# A minibinder interface on a Paenibacillus MarR family regulator

The surface covered by this binder was mostly helical, with aliphatic and aromatic side chains lying among lysines, arginines and glutamates. It belonged to a DNA-binding MarR family transcriptional regulator from Paenibacillus and drew on both ends of that protein's chain. The binder was a three-helix miniprotein of 69 residues.

Target sequence: MYLIKWIFTTVRREIETALRPLGLTSPQSQTLYILAMSPGVTNTDLEKLLLIDKSSVTSLVNGIVKKNWAVRKSHPEDARMKQIYLTEEGLEIHKTAERTIEAIKSSVGETLSVGESETLRGLLKKILHDYRYANTRV

Starting binder sequence: SDDDDEELEFMLYPFFLWMLLAKDIEDKEIAVDAYEEVKKKVGGKFKDAMKFLDMFFYTWKLRLIAEKQ

The predicted pose of the binder on its target:
């Protein structure tokens, strides 16, 4: 029980430490990923996707715009709505962060054989199927 | 209620392990659905852990939506 919490904390720390030289916080990295997948989302879209309030979204977007990782453009149908797009620099930082995170995940996975990984995945799948009913089983 | 917090926190660890092991779209879809249900039950607790897990599971949710369009 405490061992799995220790592993989670250690891997989280490794990811956060690896992102630090890029000047990225975890919310910034998540925002850049969303913009890479869905160019042109608005602040309202980010409120829904990130589940944070309007002022928090505004501060987050201002931060990545100030770093020249994103730009705002007027929405074609409503100039009051600003659409957010990655710059070339923002896309490069996103790709570097993604590669860094994937390398850490792969390094953690190297301890298990293919057969051990498949068994663990099967056990976790059973647990996650049970969790789909979490609000009805309490 | 406070006695239940340790049990709720324990429910998060399968998602962390799944994040490390998921390989295909079906694996991600199962985890996203389960995560949404557990997030409702957690009710805003464990904010640091939830922000970290959200980084992966909302990204997967967005990818699943884009691939269905």
């Amino acid at each position: 029980m405490y061992l799995i919490k220790w592993i989670f904390t250690t891997v989280r720390r490794e990811i956060e430490t690896a992102l630090r030289p890029l000047g990225l916080t975890s919310p910034q990295s998540q925002t850049l990923y969303i913009l890479a997948m869905s160019p042109g989302v608005t602040n309202t879209d980010l409120e829904k996707l990130l589940l944070i309030d309007k002022s928090s979204v505004t501060s987050l977007v201002n931060g990545i715009v100030k770093k020249n990782w994103a730009v705002r453009k007027s929405h074609p149908e409503d100039a009051r709505m600003k659409q957010i797009y990655l710059t070339e620099e923002g896309l490069e930082i996103h790709k570097t962060a993604e590669r860094t995170i994937e390398a850490i995940k792969s390094s953690v996975g190297e301890t298990l054989s293919v057969g051990e990984s498949e068994t663990l995945r099967g056990l976790l799948k059973k647990i996650l199927h049970d969790y789909r009913y979490a609000n009805t089983r309490v | 209620s406070d006695d239940d917090d340790e049990e709720l926190e324990f429910m998060l660890y399968p998602f962390f392990l799944w994040m490390l092991l998921a390989k295909d779209i079906e694996d991600k879809e199962i985890a996203v659905d389960a995560y949404e249900e557990v997030k409702k039950k957690v009710g805003g607790k464990f904010k640091d852990a939830m922000k970290f897990l959200d980084m992966f599971f909302y990204t997967w949710k967005l990818r699943l939506i884009a691939e269905k369009q």

All structures and outcomes here were computed, with each variant judged on its predicted interface and none by an assay. Each variant was made from the best design so far and compared with it, and substitutions always refer to the binder.

## The flanks around target Y131 and Y33

The first variant combined M11V in helix 1 with T59Y in helix 3. Binder M11 had rested against target Y131, and binder T59 against target Y33. If tested, this pair should come out behind the starting design. No reliable placement emerged for the variant, so the loss could not be traced to either the shorter valine or the bulkier tyrosine. The start remained the best design so far.

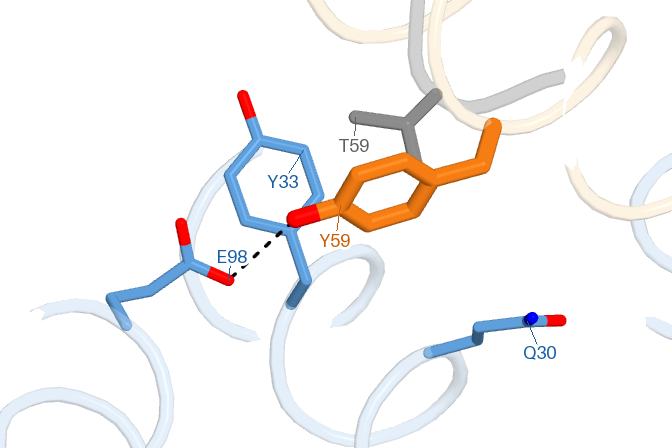
T59Y is shown with the old side chain in gray, the new one in orange, and target Q30, Y33 and E98 in blue. Dashes in these pictures mark polar contacts in a single prediction; the description keeps to bonds found in a majority of the models.

F15Y added a hydroxyl to a helix 1 ring that lay against target L128 and Y131. This variant was predicted to bind less avidly than the best design so far and was dropped. Its contacts were uncertain, but burying a polar group in a largely nonpolar spot may have been costly.

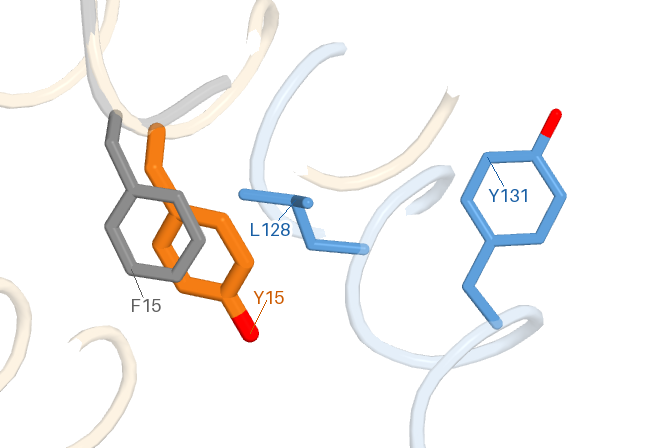
F15Y is shown beside target L128 and Y131.

A31L enlarged a helix 2 residue that had only grazed target L128. In simulations of the complex, the variant's computed binding was less favorable than that of the best design so far. It gave no dependable structure, though one possibility is that the space around the alanine was too tight for leucine.

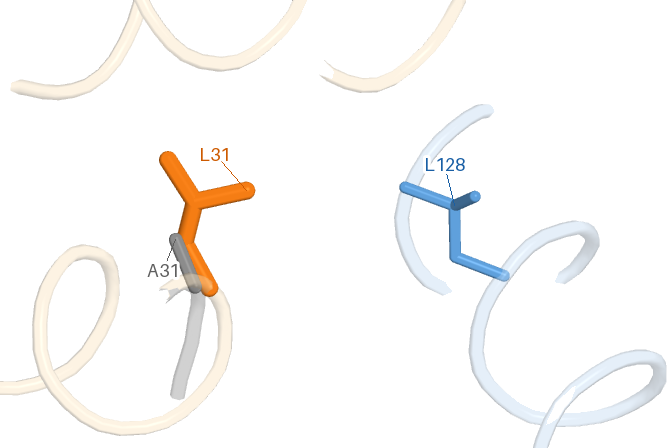
A31L is shown beside target L128.

D33L and M55V came together. Binder D33, in helix 2, had formed a salt bridge with target R132, while binder M55, in helix 3, touched target S26. In a test, the pair would be expected to trail the best design so far. The new arrangement was unresolved. Leucine cannot keep a salt bridge and valine has less reach than methionine, so either could have contributed.

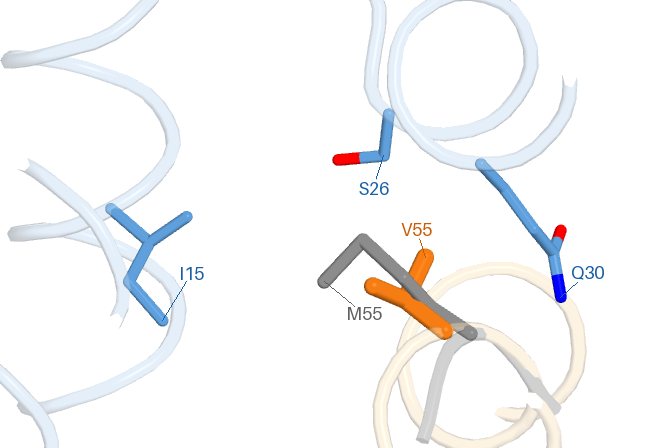
M55V is shown with target I15, S26 and Q30.

## The target helix from R121 to Y131

P14V replaced a helix 1 proline that contacted target I127 and Y131. The variant was predicted to bind about as well as the best design so far and was not carried forward. The valine met target L124, I127 and L128, and binder M11 gained contact with the latter two. Elsewhere, binder F15 lost target Y131 and binder M19 lost its backbone hydrogen bond to target K105, so gains and losses may have cancelled.

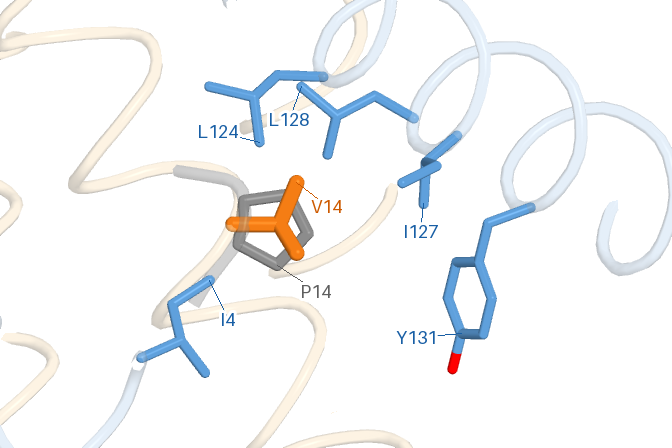
P14V is shown among target I4, L124, I127, L128 and Y131.

The next variant joined W18L in helix 1 to V38M in helix 2. The tryptophan had spread across target R121, L124, K125 and L128, and the valine had touched target Y131. Modelled binding was less favorable than for the best design so far, and the binder could not be placed with confidence. Lost ring surface or a poor fit for methionine could explain this, but the two were not separated.

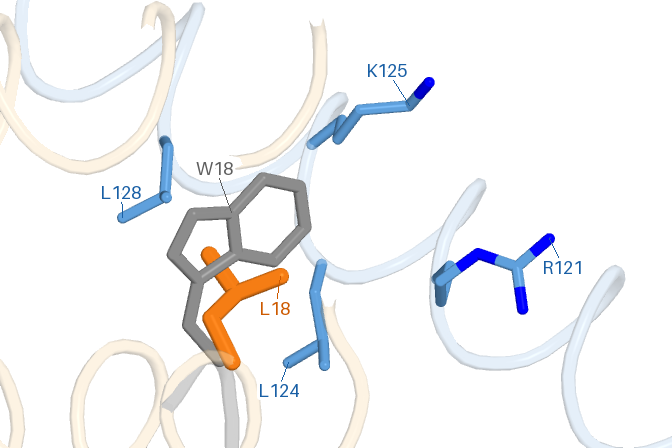
W18L is shown against target R121, L124, K125 and L128.

## The target's N-terminal helix and the interface edges

Y13A was paired with D33E. Binder Y13, in helix 1, had nestled against target I4, K5 and F8, and binder D33 had paired with target R132. If tested, this variant should fall behind the best design so far. Its geometry was uncertain. Glutamate kept the charge whereas alanine removed a whole ring, which made Y13A the more plausible cause without proving it.

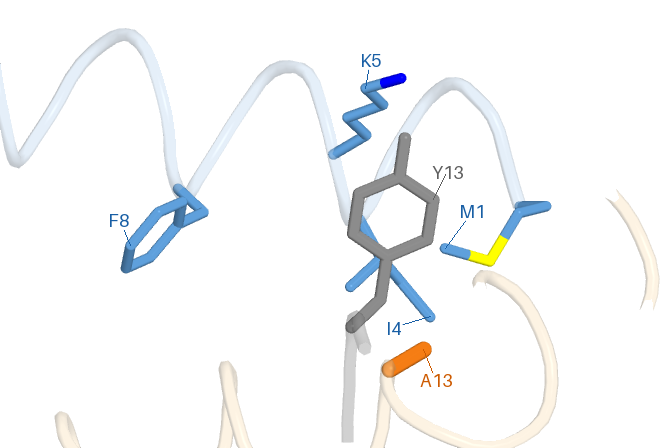
Y13A is shown with target M1, I4, K5 and F8.

M11I and Y13I put isoleucine at two helix 1 positions, the first previously touching target Y131 and the second target I4, K5 and F8. The variant was expected to bind less avidly than the best design so far. No trustworthy contacts were available, but a short, branched side chain may have been a poor substitute at either site.

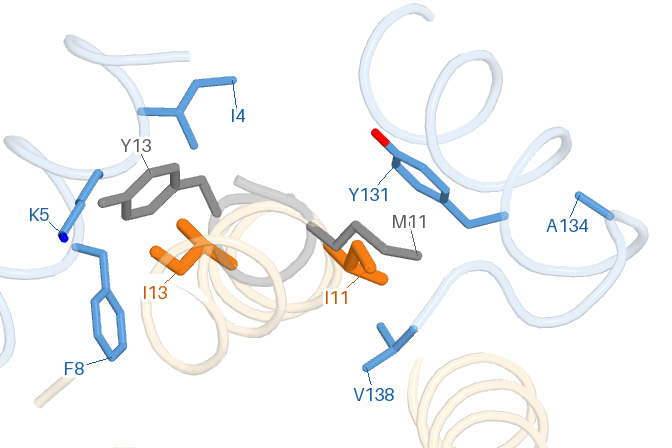
Y13I and M11I are shown with target residues including I4, K5, F8 and Y131.

Y13R changed only the tyrosine that lay on target I4, K5 and F8. In simulations, this variant's predicted binding was far less favorable than that of the best design so far, and it had no well-defined placement. Arginine presumably gave up the aromatic fit while bringing a positive charge near target K5.

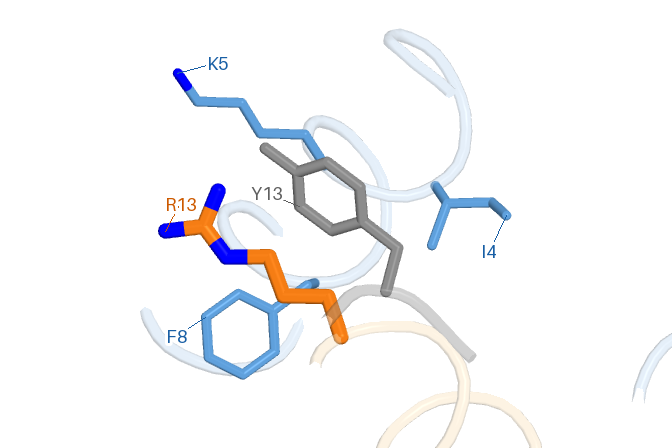
Y13R is shown beside target I4, K5 and F8.

E37Q was combined with T59Y. Binder E37, in helix 2, had contacted target R132 and hydrogen-bonded to target N135, while binder T59 touched target Y33. A test should place this pair behind the best design so far. The binder shifted in the model, leaving its Q37 only brushing target R132. Its Y59 lay against target Y33 and E98 and made a backbone hydrogen bond with Y33. Although some contacts formed elsewhere, binder P14 lost target I127 and binder F15 lost target Y131, so the rearrangement may have cost more than the tyrosine added.

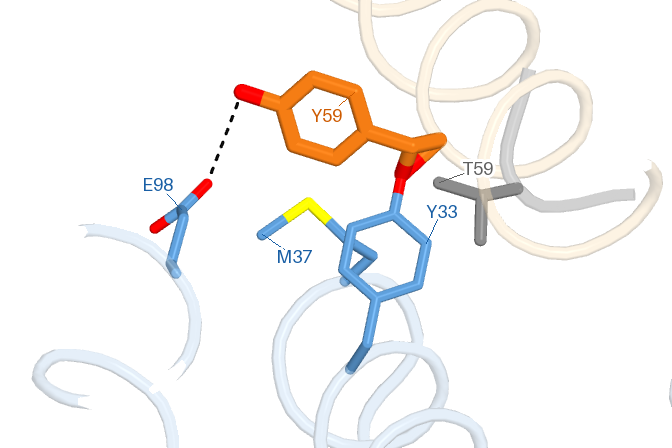
T59Y is shown with target Y33, M37 and E98.

F52Y altered a helix 3 ring seated among target F8, R12 and I15. The variant was predicted to bind less avidly than the best design so far. Its position on the target was unclear, but as at binder position 15, the hydroxyl may have lacked a partner to make up for leaving water.

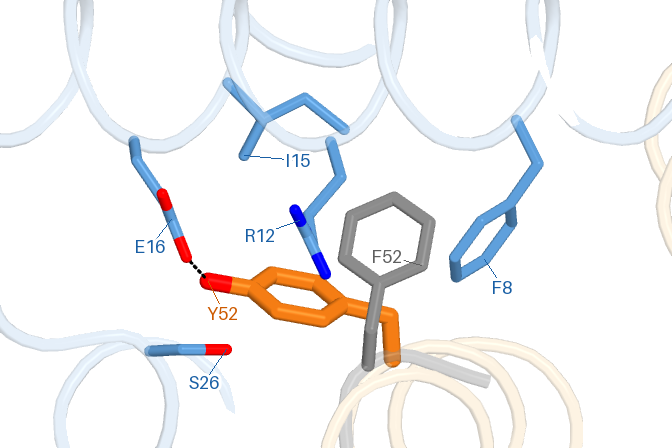
F52Y is shown among target F8, R12, I15, E16 and S26.

Y13M put a flexible, nonpolar chain in place of the ring touching target I4, K5 and F8. The simulated complex was far less favorable than that of the best design so far, which was still the start. No reliable contacts could be assigned. Since uncharged methionine also fared badly, charge could not explain all the results here, and the shape of the tyrosine probably mattered.

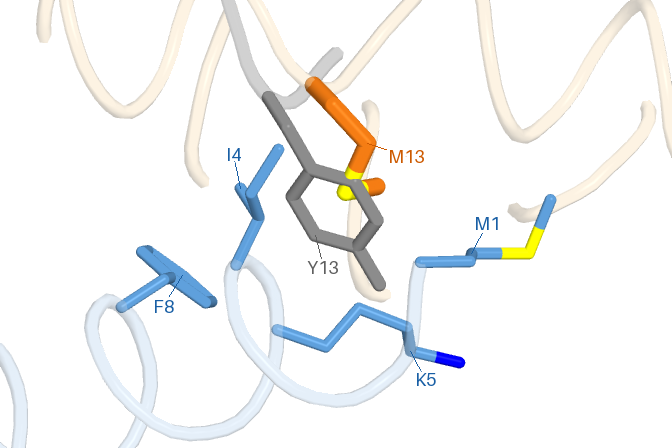
Y13M is shown with target M1, I4, K5 and F8.

## Target L124 and the neighboring arginines

P14A placed alanine where the helix 1 proline had met target I127 and Y131. If tested, it should come out ahead of the best design so far, and it was carried forward. The alanine made only light contact with target I4 and L124. However, binder F10 gained target I4 and I127 and binder L20 gained target V11, while some other contacts were lost. Alanine suits a helix better than proline does and is smaller than valine, so it may have let its neighbors settle more closely.

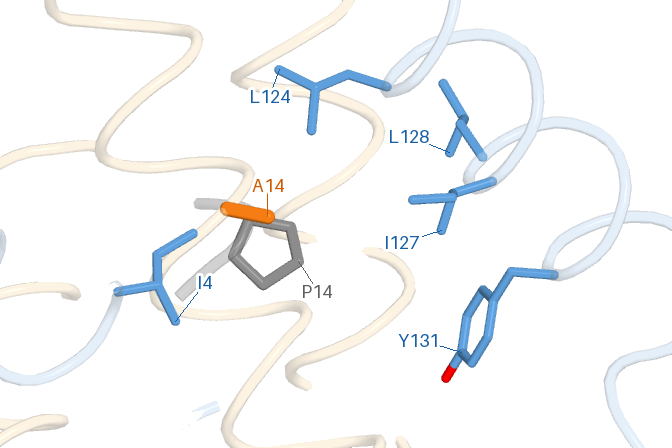
P14A is shown among target I4, L124, I127, L128 and Y131.

On that background, W18L was combined with Y58N. Binder W18 had been touching target R121, L124 and K125, and binder Y58, in helix 3, target L49. The variant was predicted to bind more avidly than the best design so far, and both substitutions were kept. The leucine retained target R121 and L124, the asparagine skimmed target Q30 and L51, and binder L21 gained a backbone hydrogen bond with target R121. Smaller side chains may have eased the fit. Neither substitution could be credited alone, particularly as W18L had lost ground with a different partner and background.

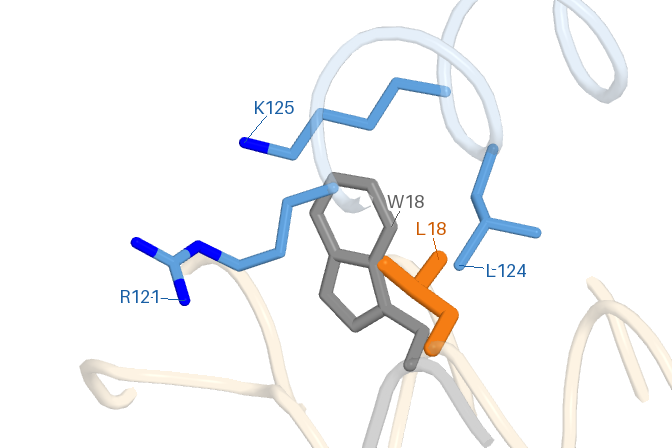
W18L is shown against target R121, L124 and K125.

K23D and E37M changed a loop lysine lying against target R121 and a helix 2 glutamate that by then formed a salt bridge with target R132. In simulations, the pair's computed binding was less favorable than that of the best design so far, and it was set aside. Binder D23 made a salt bridge with target R121, while binder M37 touched target Y131 and R132 without a charge pair. The lost bridge may have been worth more than the new one, though neither was examined alone.

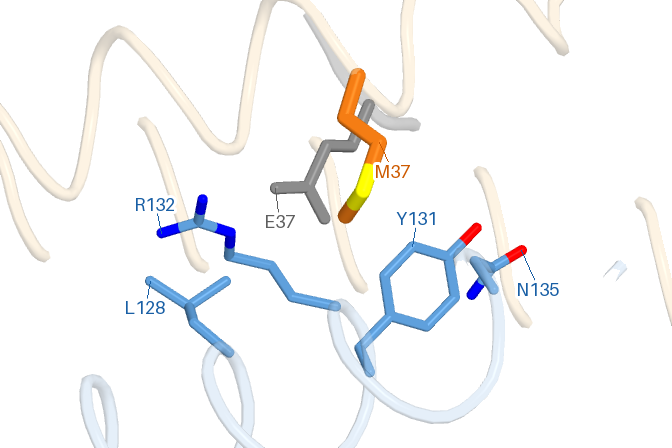
E37M is shown with target L128, Y131, R132 and N135.

## The charged patch at target E98, E102 and K105

W60E replaced a helix 3 tryptophan that had made only glancing contact with target K105. If tested, this variant should come out far ahead of the best design so far, and it was carried forward. The glutamate formed a salt bridge with target K105, and binder L20 gained contact with target V108. Trading a little-used ring for a charge partner probably outweighed the nearby like charges, including target E102 beside the new glutamate.

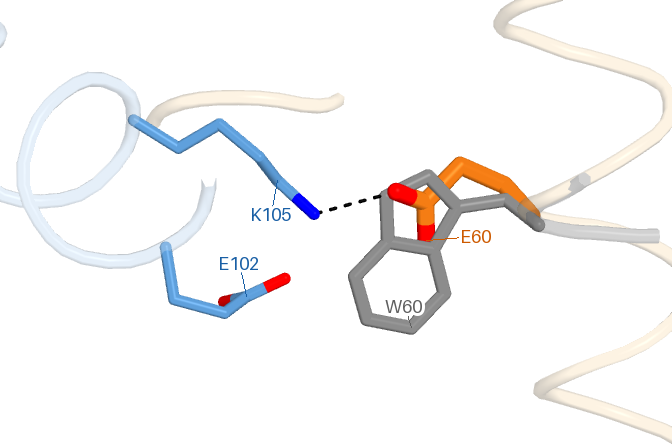
W60E is shown beside target E102 and K105.

R63M removed the charge from a helix 3 residue that lay on target Y33, formed a salt bridge with target E98 and sat near the like-charged target K105. The variant was expected to bind about as well as the best design so far and was not adopted. Methionine kept only the contact with target Y33, suggesting that the lost attraction and the relieved repulsion roughly balanced.

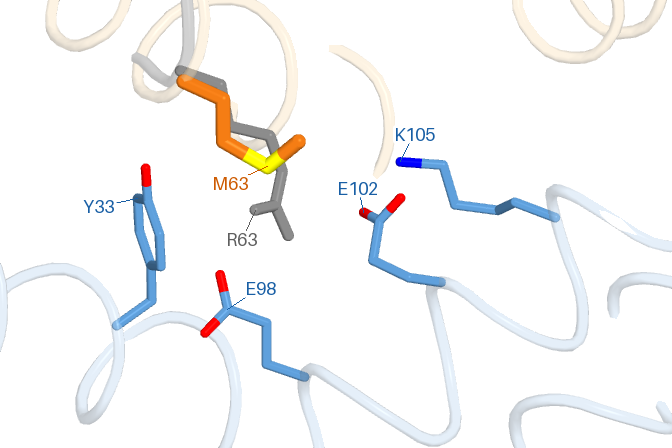
R63M is shown with target Y33, E98, E102 and K105.

R63K exchanged the same arginine, beside target Y33, E98 and K105, for another positive residue. Its modelled binding was about as favorable as that of the best design so far, and arginine stayed. Lysine kept the contact with target Y33 and bridged to both target E98 and E102, while remaining near target K105. The added bridge brought no evident benefit, which together with R63M suggested that charge here had little net effect.

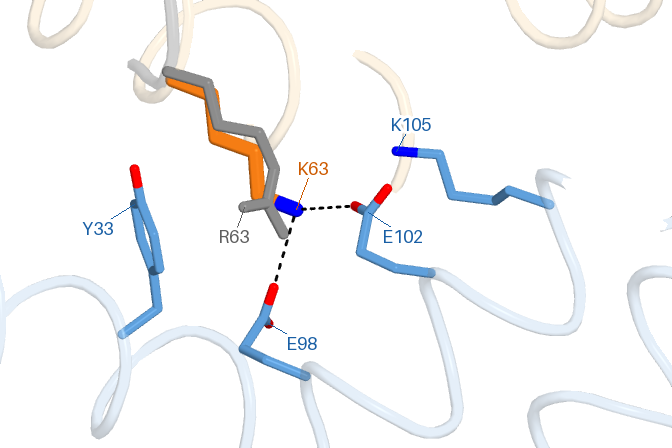
R63K is shown with target Y33, E98, E102 and K105.

## The nonpolar contacts at target L124 and F8

A14V was paired with L53I. Binder A14 had lightly touched target I4 and L124, and binder L53, in helix 3, had rested on target F8. If tested, the pair should rank behind the best design so far, and it was not kept. Valine contacted target L124 and I127, and isoleucine still met target F8. Despite some gains elsewhere, binder F10, L18 and E37 lost their packing against target I127, R121 and R132, respectively. Extra bulk at position 14 may have displaced them, consistent with valine's earlier failure to improve on proline, but L53I could also have contributed.

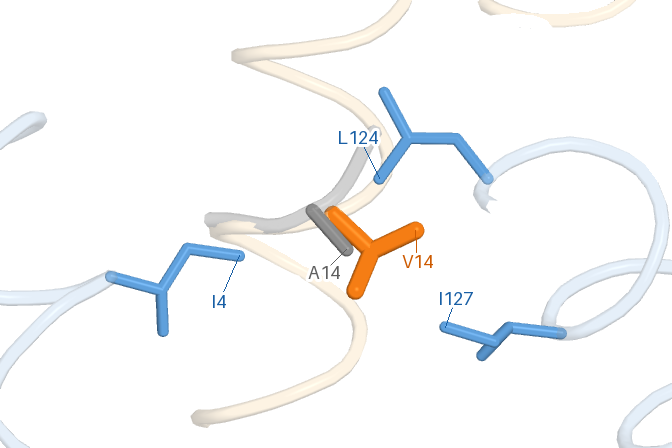
A14V is shown beside target I4, L124 and I127.

## The interface as a whole

The best design overall carried P14A, W18L, Y58N and W60E. It was predicted to bind far better than the start, and its interface was modelled with confidence.

Final binder sequence: SDDDDEELEFMLYAFFLLMLLAKDIEDKEIAVDAYEEVKKKVGGKFKDAMKFLDMFFNTEKLRLIAEKQ

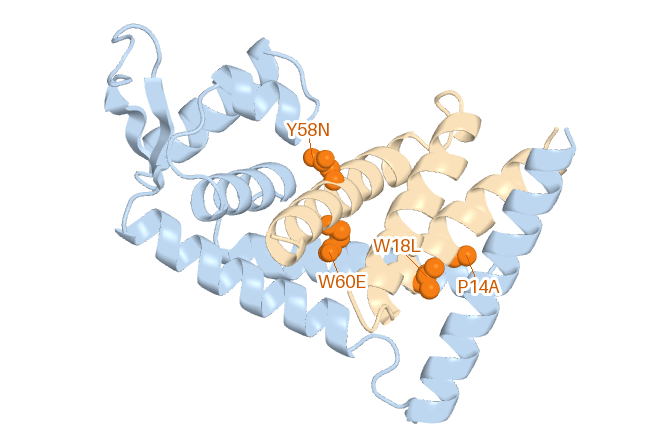
The whole final complex is shown with the target in pale blue, the binder in pale orange and the side chains that differ from the start as orange spheres.

The predictions favored a binder with a nonpolar center covering target I4, F8, V11, L124, I127, L128 and Y131. Tyrosine at binder position 13 was the clearest requirement, since both single replacements fared far worse. Phenylalanine was preferred to tyrosine at binder positions 15 and 52, and small, helix-friendly alanine did best at 14. Binder F10, F16, L17, L20 and L21 also lined the modelled interface, though they were never varied. Leucine at 18 and asparagine at 58 were supported only as a pair, with the asparagine hydrogen-bonding to the backbone of target L49 in the final model.

Around that center, the predictions favored acidic side chains facing the target's basic ones, above all binder E60 opposite target K105. Binder D27 paired with target R121 and K125, and binder E37 with target R132, although their individual worth was not isolated. Binder position 63 accepted arginine, lysine or methionine about equally. The changes to avoid, on these predictions, were removing the ring at binder position 13, adding a hydroxyl at 15 or 52, and enlarging 31 to leucine. Branched residues at 11, tyrosine at 59 and uncharged residues at 37 also merited caution, though each lost ground only alongside another substitution.